Engineer: The target is a CBS domain protein from Nocardioides: MSPSEVLASELMSWPVVTVDHSCTLQEAIEVLGAEEVGALVVTRHGRPAGVLSERDVVAHLARAADPTHVTAGEAMTDEVVTAPETITLRDAARLLATADVRHLPLTRGDEIVGMLSCRDVVDVLADVRRTGSA

The starting minibinder has 63 residues: SPRERYRFLGIRDGDREFPAEVRRNEDRIKRYFRENGADVFEIEARSRREAYRKLRRILRERQ

Here is the predicted structure of the unmutated complex.
Amino acid sequence: MSPSEVLASELMSWPVVTVDHSCTLQEAIEVLGAEEVGALVVTRHGRPAGVLSERDVVAHLARAADPTHVTAGEAMTDEVVTAPETITLRDAARLLATADVRHLPLTRGDEIVGMLSCRDVVDVLADVRRTGSA
Amino acid sequence: SPRERYRFLGIRDGDREFPAEVRRNEDRIKRYFRENGADVFEIEARSRREAYRKLRRILRERQ
Repeated sequence: MSPSEVLASELMSWPVVTVDHSCTLQEAIEVLGAEEVGALVVTRHGRPAGVLSERDVVAHLARAADPTHVTAGEAMTDEVVTAPETITLRDAARLLATADVRHLPLTRGDEIVGMLSCRDVVDVLADVRRTGSA
Repeated sequence: SPRERYRFLGIRDGDREFPAEVRRNEDRIKRYFRENGADVFEIEARSRREAYRKLRRILRERQ
């Protein structure tokens, strides 16, 4: 089976999990854990502003940040790469690798509708349809 | 914000094209896709929808 024909939207996490830019990093950490996701979309005034990943959390904590006094907006990356949900999984994997990012927000028009992770790509390559859906 | 302009790469690879909003490693992305047979166009746009329209216009005009 060739993953080059699979669309990213078929494997993305949906709906995206969001936090407001003003919430604390500690609160964002709790959301990451509770929702069992590797990244959050950070919003400002109800609109996407950036992505906060587990890796971003680790980077901030490694610099001795106090997660109760740092906000999600301060900790997020605004150096995002996004692509339409109709991108093929192959091209999405290429973007993840060449941009050196682990999460790719997927869009429909101007809305973020899902999140694709490097883990999602690996699952496809490892014959990921373990639920037998196809 | 609606007044900001963002950089996109319009990528045409085979029968498919898409705009990717890119704020990281733009030169590496461009080089990789071009070296692997894709056409890559630099697009500035105020929205992802606008970037799509510009990409499709560029591709049509290349005919």

Where does it sit?

Analyst: Its second strand and the following loop pair with the target's backbone at Val80 and Thr82. Its first helix lies against target Arg94, Leu95, Thr98 and Ala99, and its second reaches Pro84 and Asp110. All structures and binding changes here are computed, not measured.

Engineer: Suppose someone swaps in Ala20Val + Arg23Gly + Arg28Lys + Phe33Trp. Binder Ala20 grazes target Leu95, Arg23 bonds to Asp78 and Val80, Arg28 meets Thr98, and Phe33 covers Arg94 and Leu95. Is that an upgrade?

Analyst: No, a large predicted downgrade, with no reliable pose. Glycine may loosen the loop, or tryptophan may crowd the target's helix.

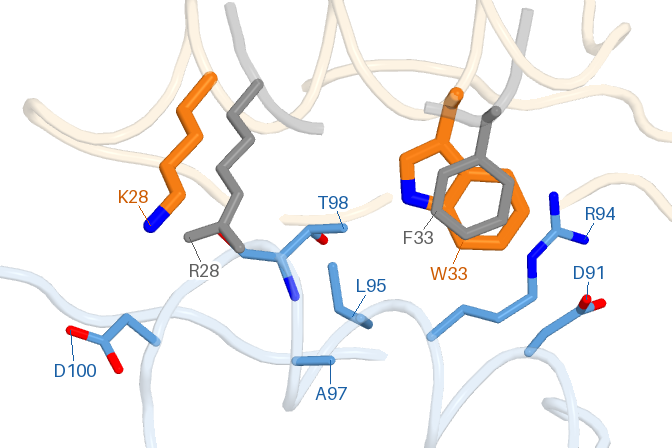
Phe33Trp and Arg28Lys near target Arg94, Leu95 and Thr98, with old side chains gray, new ones orange and target residues blue. These views use one predicted model apiece and draw its polar contacts as dashes; the description keeps to bonds found in a majority of the models.

Engineer: Is Tyr6Phe + Ala20Val + Arg28Lys a poorer binder than the start? Tyr6, on the binder's first strand, has no steady partner.

Analyst: Yes, it is predicted to be much poorer, and its placement is uncertain. The modest contacts involved don't explain why.

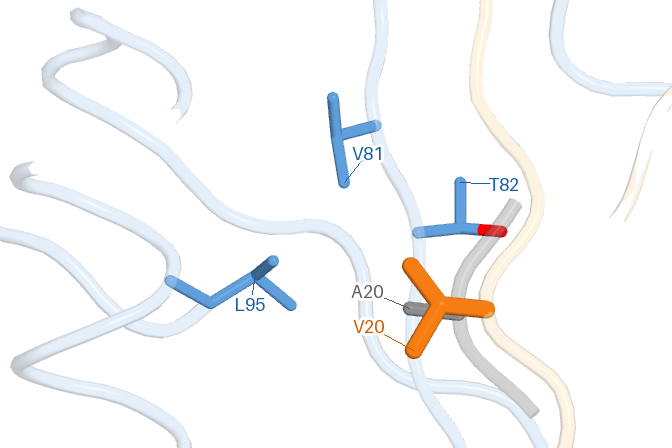
Ala20Val beside target Val81, Thr82 and Leu95.

Engineer: Does Ser1Asn + Arg7Lys + Tyr32Glu + Arg48Met lose or gain affinity? The first two positions lack steady contacts, while binder Tyr32 hydrogen-bonds to target Arg94, and Arg48 to target Thr82.

Analyst: It gains greatly in predicted affinity and becomes the current lead. Met48 nestles against target Thr82, Ala83, Pro84 and Thr107, Glu32 touches Thr98, and Asn1 brushes His45. Binder Arg16 gains a salt bridge to target Asp91. Methionine probably suits that partly nonpolar patch, though no swap can take sole credit.

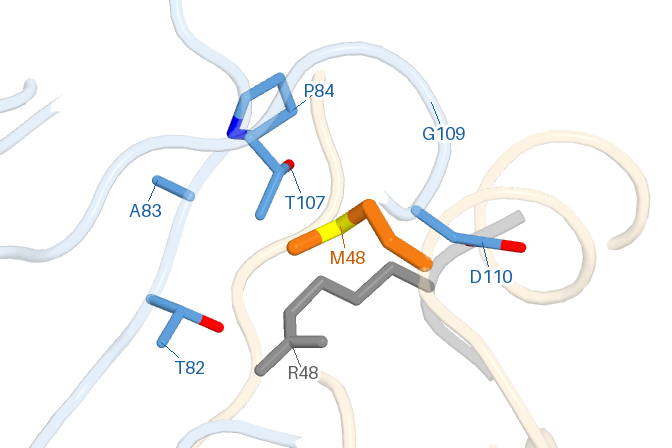
Arg48Met among target Thr82, Ala83, Pro84 and Thr107.

Engineer: If Tyr6Phe + Arg23Gly + Asn36Arg is made, does binding suffer? Binder Tyr6 now rests on target Arg47, Arg23 bonds to the backbone of target Pro48 and Ala49, and Asn36 grazes Arg94.

Analyst: Yes, predicted binding suffers badly, and no convincing pose emerges. Glycine has no side chain to make those bonds, a plausible cause.

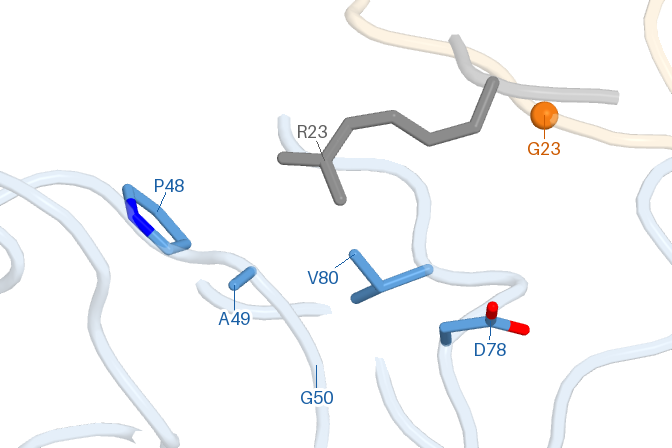
Arg23Gly laid onto the earlier pose, near target Pro48, Ala49 and Val80.

Engineer: Suppose someone swaps in Tyr6Phe + Ala20Val + Asn25Ala. Binder Ala20 touches target Leu95, and Asn25, in the first helix, bonds to Ala99's backbone. An upgrade?

Analyst: Yes, a predicted upgrade, and it is carried forward. Phe6, Val20 and Ala25 still meet target Arg47, Leu95 and Ala99 respectively. Binder Arg28 now bonds to Ala99's backbone, and Ile29 reaches Leu95. Nonpolar packing may be snugger, but Tyr6Phe and Ala20Val also appear together in a losing mutant, so context seems to matter.

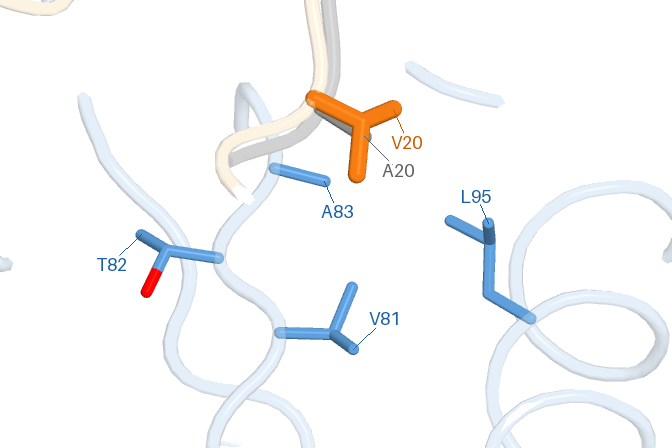
Ala20Val with target Val81, Ala83 and Leu95.

Engineer: Is Asn1Asp + Arg23Glu + Ala25Gly + Arg49Pro a poorer binder than the current lead? Binder Arg23 bonds to target Pro48, and Arg49 holds target Asp110 by a salt bridge and a backbone bond.

Analyst: Yes, far poorer in the prediction, with no dependable pose. Glutamate cannot donate hydrogen bonds to backbone carbonyls, and proline lacks an amide hydrogen, so both attachments may fail.

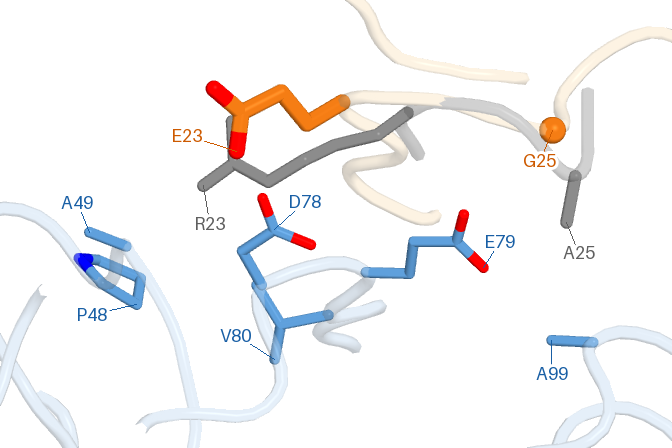
Arg23Glu and Ala25Gly near target Pro48, Val80 and Ala99.

Engineer: Does Phe6Tyr + Glu21Asp + Arg24Ala + Arg28Gly lose or gain affinity? Binder Glu21 pairs with target Arg47, Arg24 with Asp78 and Glu79, and Arg28 with the backbone of Thr98 and Ala99.

Analyst: It loses much of its predicted affinity and cannot be placed reliably. Shortening Glu21 and removing Arg24's charge probably undermine the salt bridges.

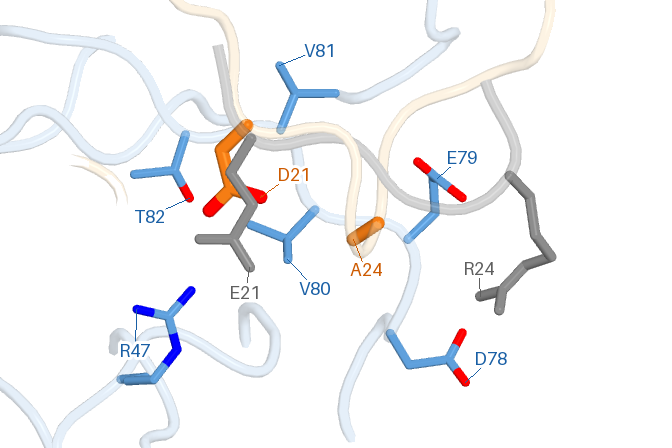
Glu21Asp and Arg24Ala laid onto the earlier pose, near target Arg47, Asp78 and Glu79.

Engineer: With Arg23Trp + Ile29Val + Glu32Ile + Ser47Asp, does binding suffer? Binder Ile29 contacts target Val81, Leu95 and Thr98, Glu32 now bridges to Arg94, and Ser47 skims Asp110.

Analyst: Yes, modelled binding suffers severely, leaving the pose unresolved. Arg23's bonds, Ile29's reach and Glu32's charge could each matter.

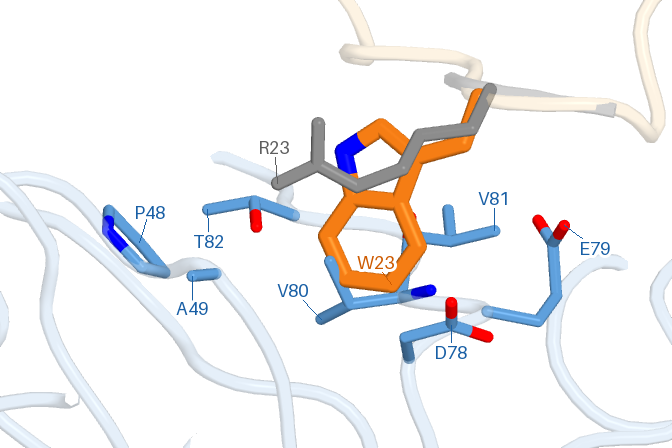
Arg23Trp laid onto the earlier pose, beside target Pro48, Ala49 and Val80.

Engineer: Suppose the swaps are Asn1Asp + Ala25Gly + Ile29Leu + Arg49Asn, at positions touching target His45, Ala99, Val81 and Asp110 respectively. An upgrade?

Analyst: No, a steep predicted downgrade. Asp1 bonds to His45 and Asn49 to Asp110, but the Asp110 salt bridge disappears, Gly25 leaves Ala99, and Leu29 misses Val81. The new bonds apparently cannot repay those losses.

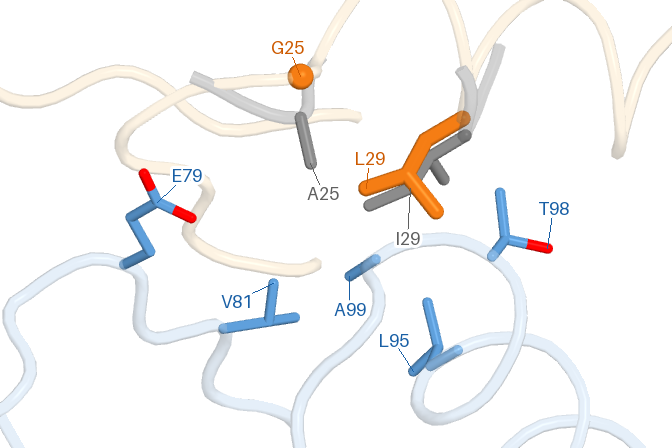
Ile29Leu and Ala25Gly facing target Val81, Leu95 and Ala99.

Engineer: Is Pro19Val + Glu26Ala + Arg28Lys + Tyr52Glu a poorer binder? Binder Pro19 leans on target Pro84, Arg28 bonds to Thr98 and Ala99, and the other two have no steady contact.

Analyst: No, it is predicted to bind better, and becomes the current lead. Val19 and Glu52 only brush target Pro84, Lys28 grazes Thr98, and Ala26 stays free. The contacts don't explain the gain, though valine may suit the second strand better than proline.

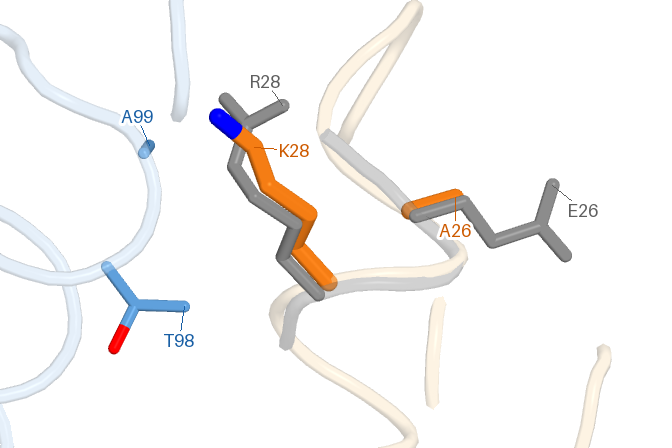
Arg28Lys and Glu26Ala with target Thr98 and Ala99.

Engineer: Does Phe6Asp + Val22Leu + Arg23Ala + Phe33Ile lose or gain affinity? Binder Val22 skims target Val80 and Val81, while Arg23 bonds to the target's backbone at Pro48, Ala49 and Asp78.

Analyst: Predicted affinity falls sharply, with no trustworthy pose. Alanine cannot replace those bonds, and losing both aromatic rings probably costs packing.

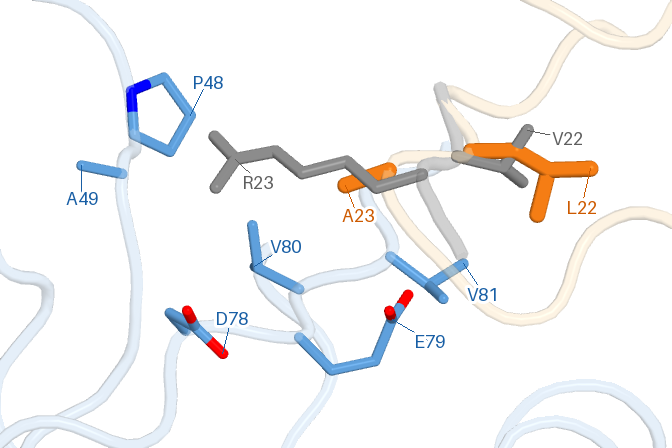
Arg23Ala and Val22Leu laid onto the earlier pose, near target Pro48, Asp78 and Val80.

Engineer: If Phe6Asp + Arg23Ile + Glu32Gln + Phe33Glu is made, does binding suffer? Binder Phe6 rests on target Arg47, Glu32 pairs with Arg94, and Phe33 covers Leu95.

Analyst: Yes, it is expected to suffer greatly, and the pose is uncertain. Besides the loss of Arg23, a charge against nonpolar Leu95 is probably costly.

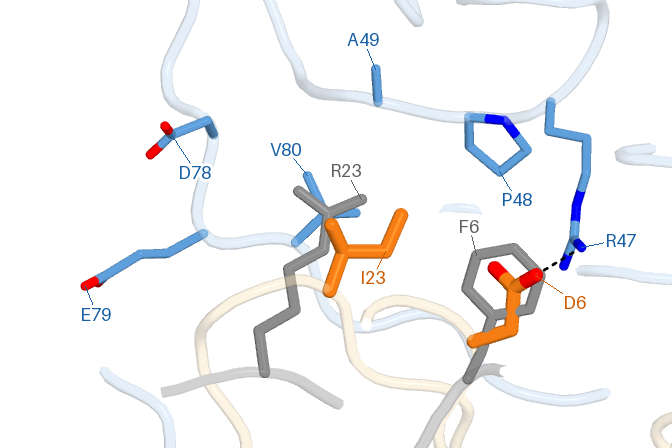
Arg23Ile and Phe6Asp near target Arg47, Pro48 and Val80.

Engineer: Suppose someone swaps in Phe6Leu + Ile29Lys + Met48Phe + Arg49Glu. Binder Ile29 sits against target Leu95, Met48 against Thr82 through Pro84, and Arg49 against Gly109 and Asp110. An upgrade?

Analyst: No, a major predicted downgrade, without a settled pose. Lysine may bury a charge, phenylalanine may fit less easily than flexible methionine, and glutamate may repel Asp110.

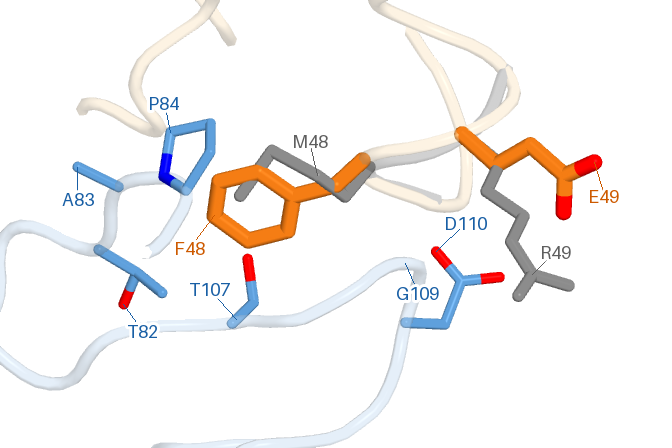
Met48Phe and Arg49Glu laid onto the earlier pose, near target Thr82, Pro84 and Asp110.

Engineer: Is Asp13Tyr + Arg23Trp + Arg24Gln + Ala25Glu a poorer binder? Binder Asp13 bridges to target Arg94, Arg24 bridges to Asp78 and Glu79, and Ala25 meets Ala99.

Analyst: Yes, a far poorer predicted binder. Trp23 spreads across target Pro48, Val80, Ile112 and their neighbours, but lacks arginine's side-chain bonds. Tyr13 and Gln24 touch Arg94 and Asp78 without salt bridges, and Glu25 leaves Ala99. Broader contact seems a poor substitute for polar pairing here.

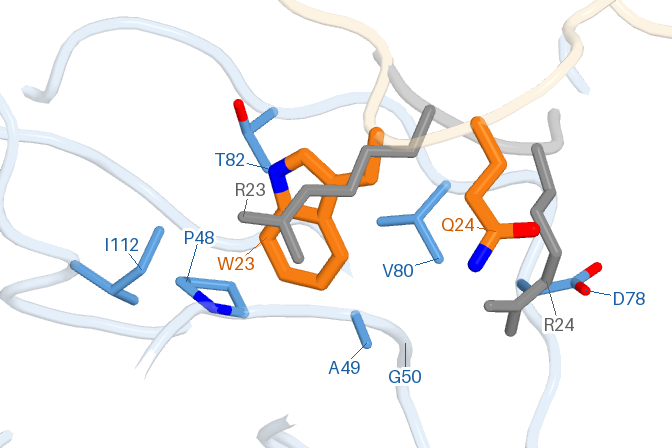
Arg23Trp and Arg24Gln, with the old binder laid onto the new pose, near target Pro48, Asp78 and Ile112.

Engineer: Does Glu21Ile + Arg23Lys + Glu32Leu lose or gain affinity? Those glutamates pair with target Arg47 and Arg94.

Analyst: It loses heavily in predicted affinity, with no clear placement. Neither salt bridge can form, and lysine probably cannot reproduce arginine's branching hydrogen bonds.

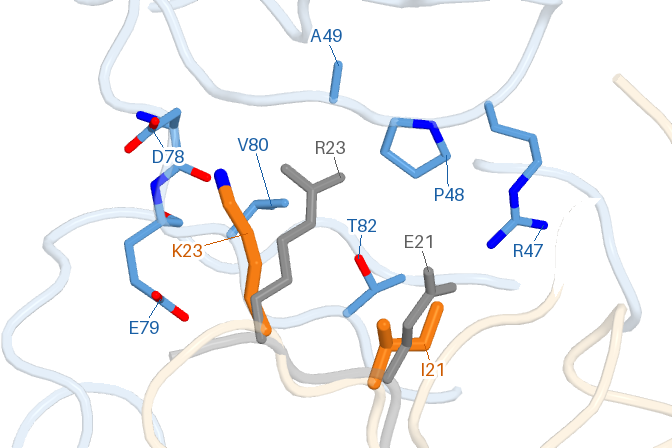
Arg23Lys and Glu21Ile laid onto the earlier pose, near target Arg47, Pro48 and Asp78.

Engineer: With Glu21Asp + Val22Ile + Phe33His + Glu52Gln, does binding suffer? Binder Glu21 holds target Arg47 and Thr82, Phe33 covers Arg94 and Leu95, and the others make glancing contacts.

Analyst: Yes, computed binding drops a long way, and no pose is convincing. Aspartate may be too short for Arg47, and histidine too polar for Leu95.

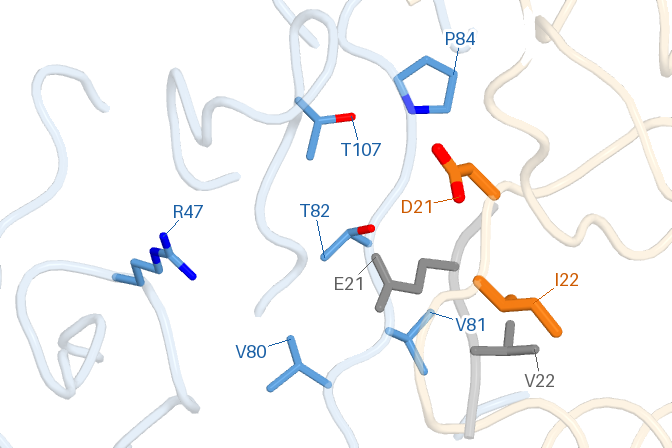
Glu21Asp and Val22Ile beside target Arg47, Val80 and Thr82.

Engineer: Which design is best overall?

Analyst: The one combining Ser1Asn + Arg7Lys + Tyr32Glu + Arg48Met, Tyr6Phe + Ala20Val + Asn25Ala, and Pro19Val + Glu26Ala + Arg28Lys + Tyr52Glu. It is predicted to bind far better than the start, with a confidently modelled interface.

Its sequence is: NPRERFKFLGIRDGDREFVVEVRRAADKIKREFRENGADVFEIEARSMREAERKLRRILRERQ

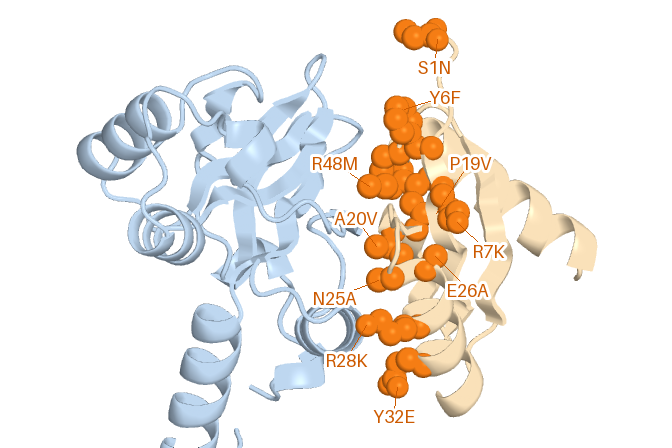
The final complex, with the target pale blue, the binder pale orange and side chains that differ from the start as orange spheres.

Engineer: What does this target want from a binder?

Analyst: Swaps always come in groups here, so individual roles are inferred. The predictions favor binder Arg23 for bonding to the target's backbone, and Arg24 beside acidic Asp78 and Glu79. They favor matched charges elsewhere too: binder Glu21 with target Arg47, Asp13 and Glu32 with Arg94, and Arg16 with Asp91.

For packing, they favor nonpolar binder Val20, Ile29 and Phe33 around target Leu95, Phe18 on Ile87, and small Ala25 on Ala99. In the binder's second helix, flexible Met48 lies along target Thr82 through Pro84, with Arg49 at Asp110. They argue against replacing Arg23, shortening Glu21, putting glycine in the first helix, or bringing charge into the Leu95 patch.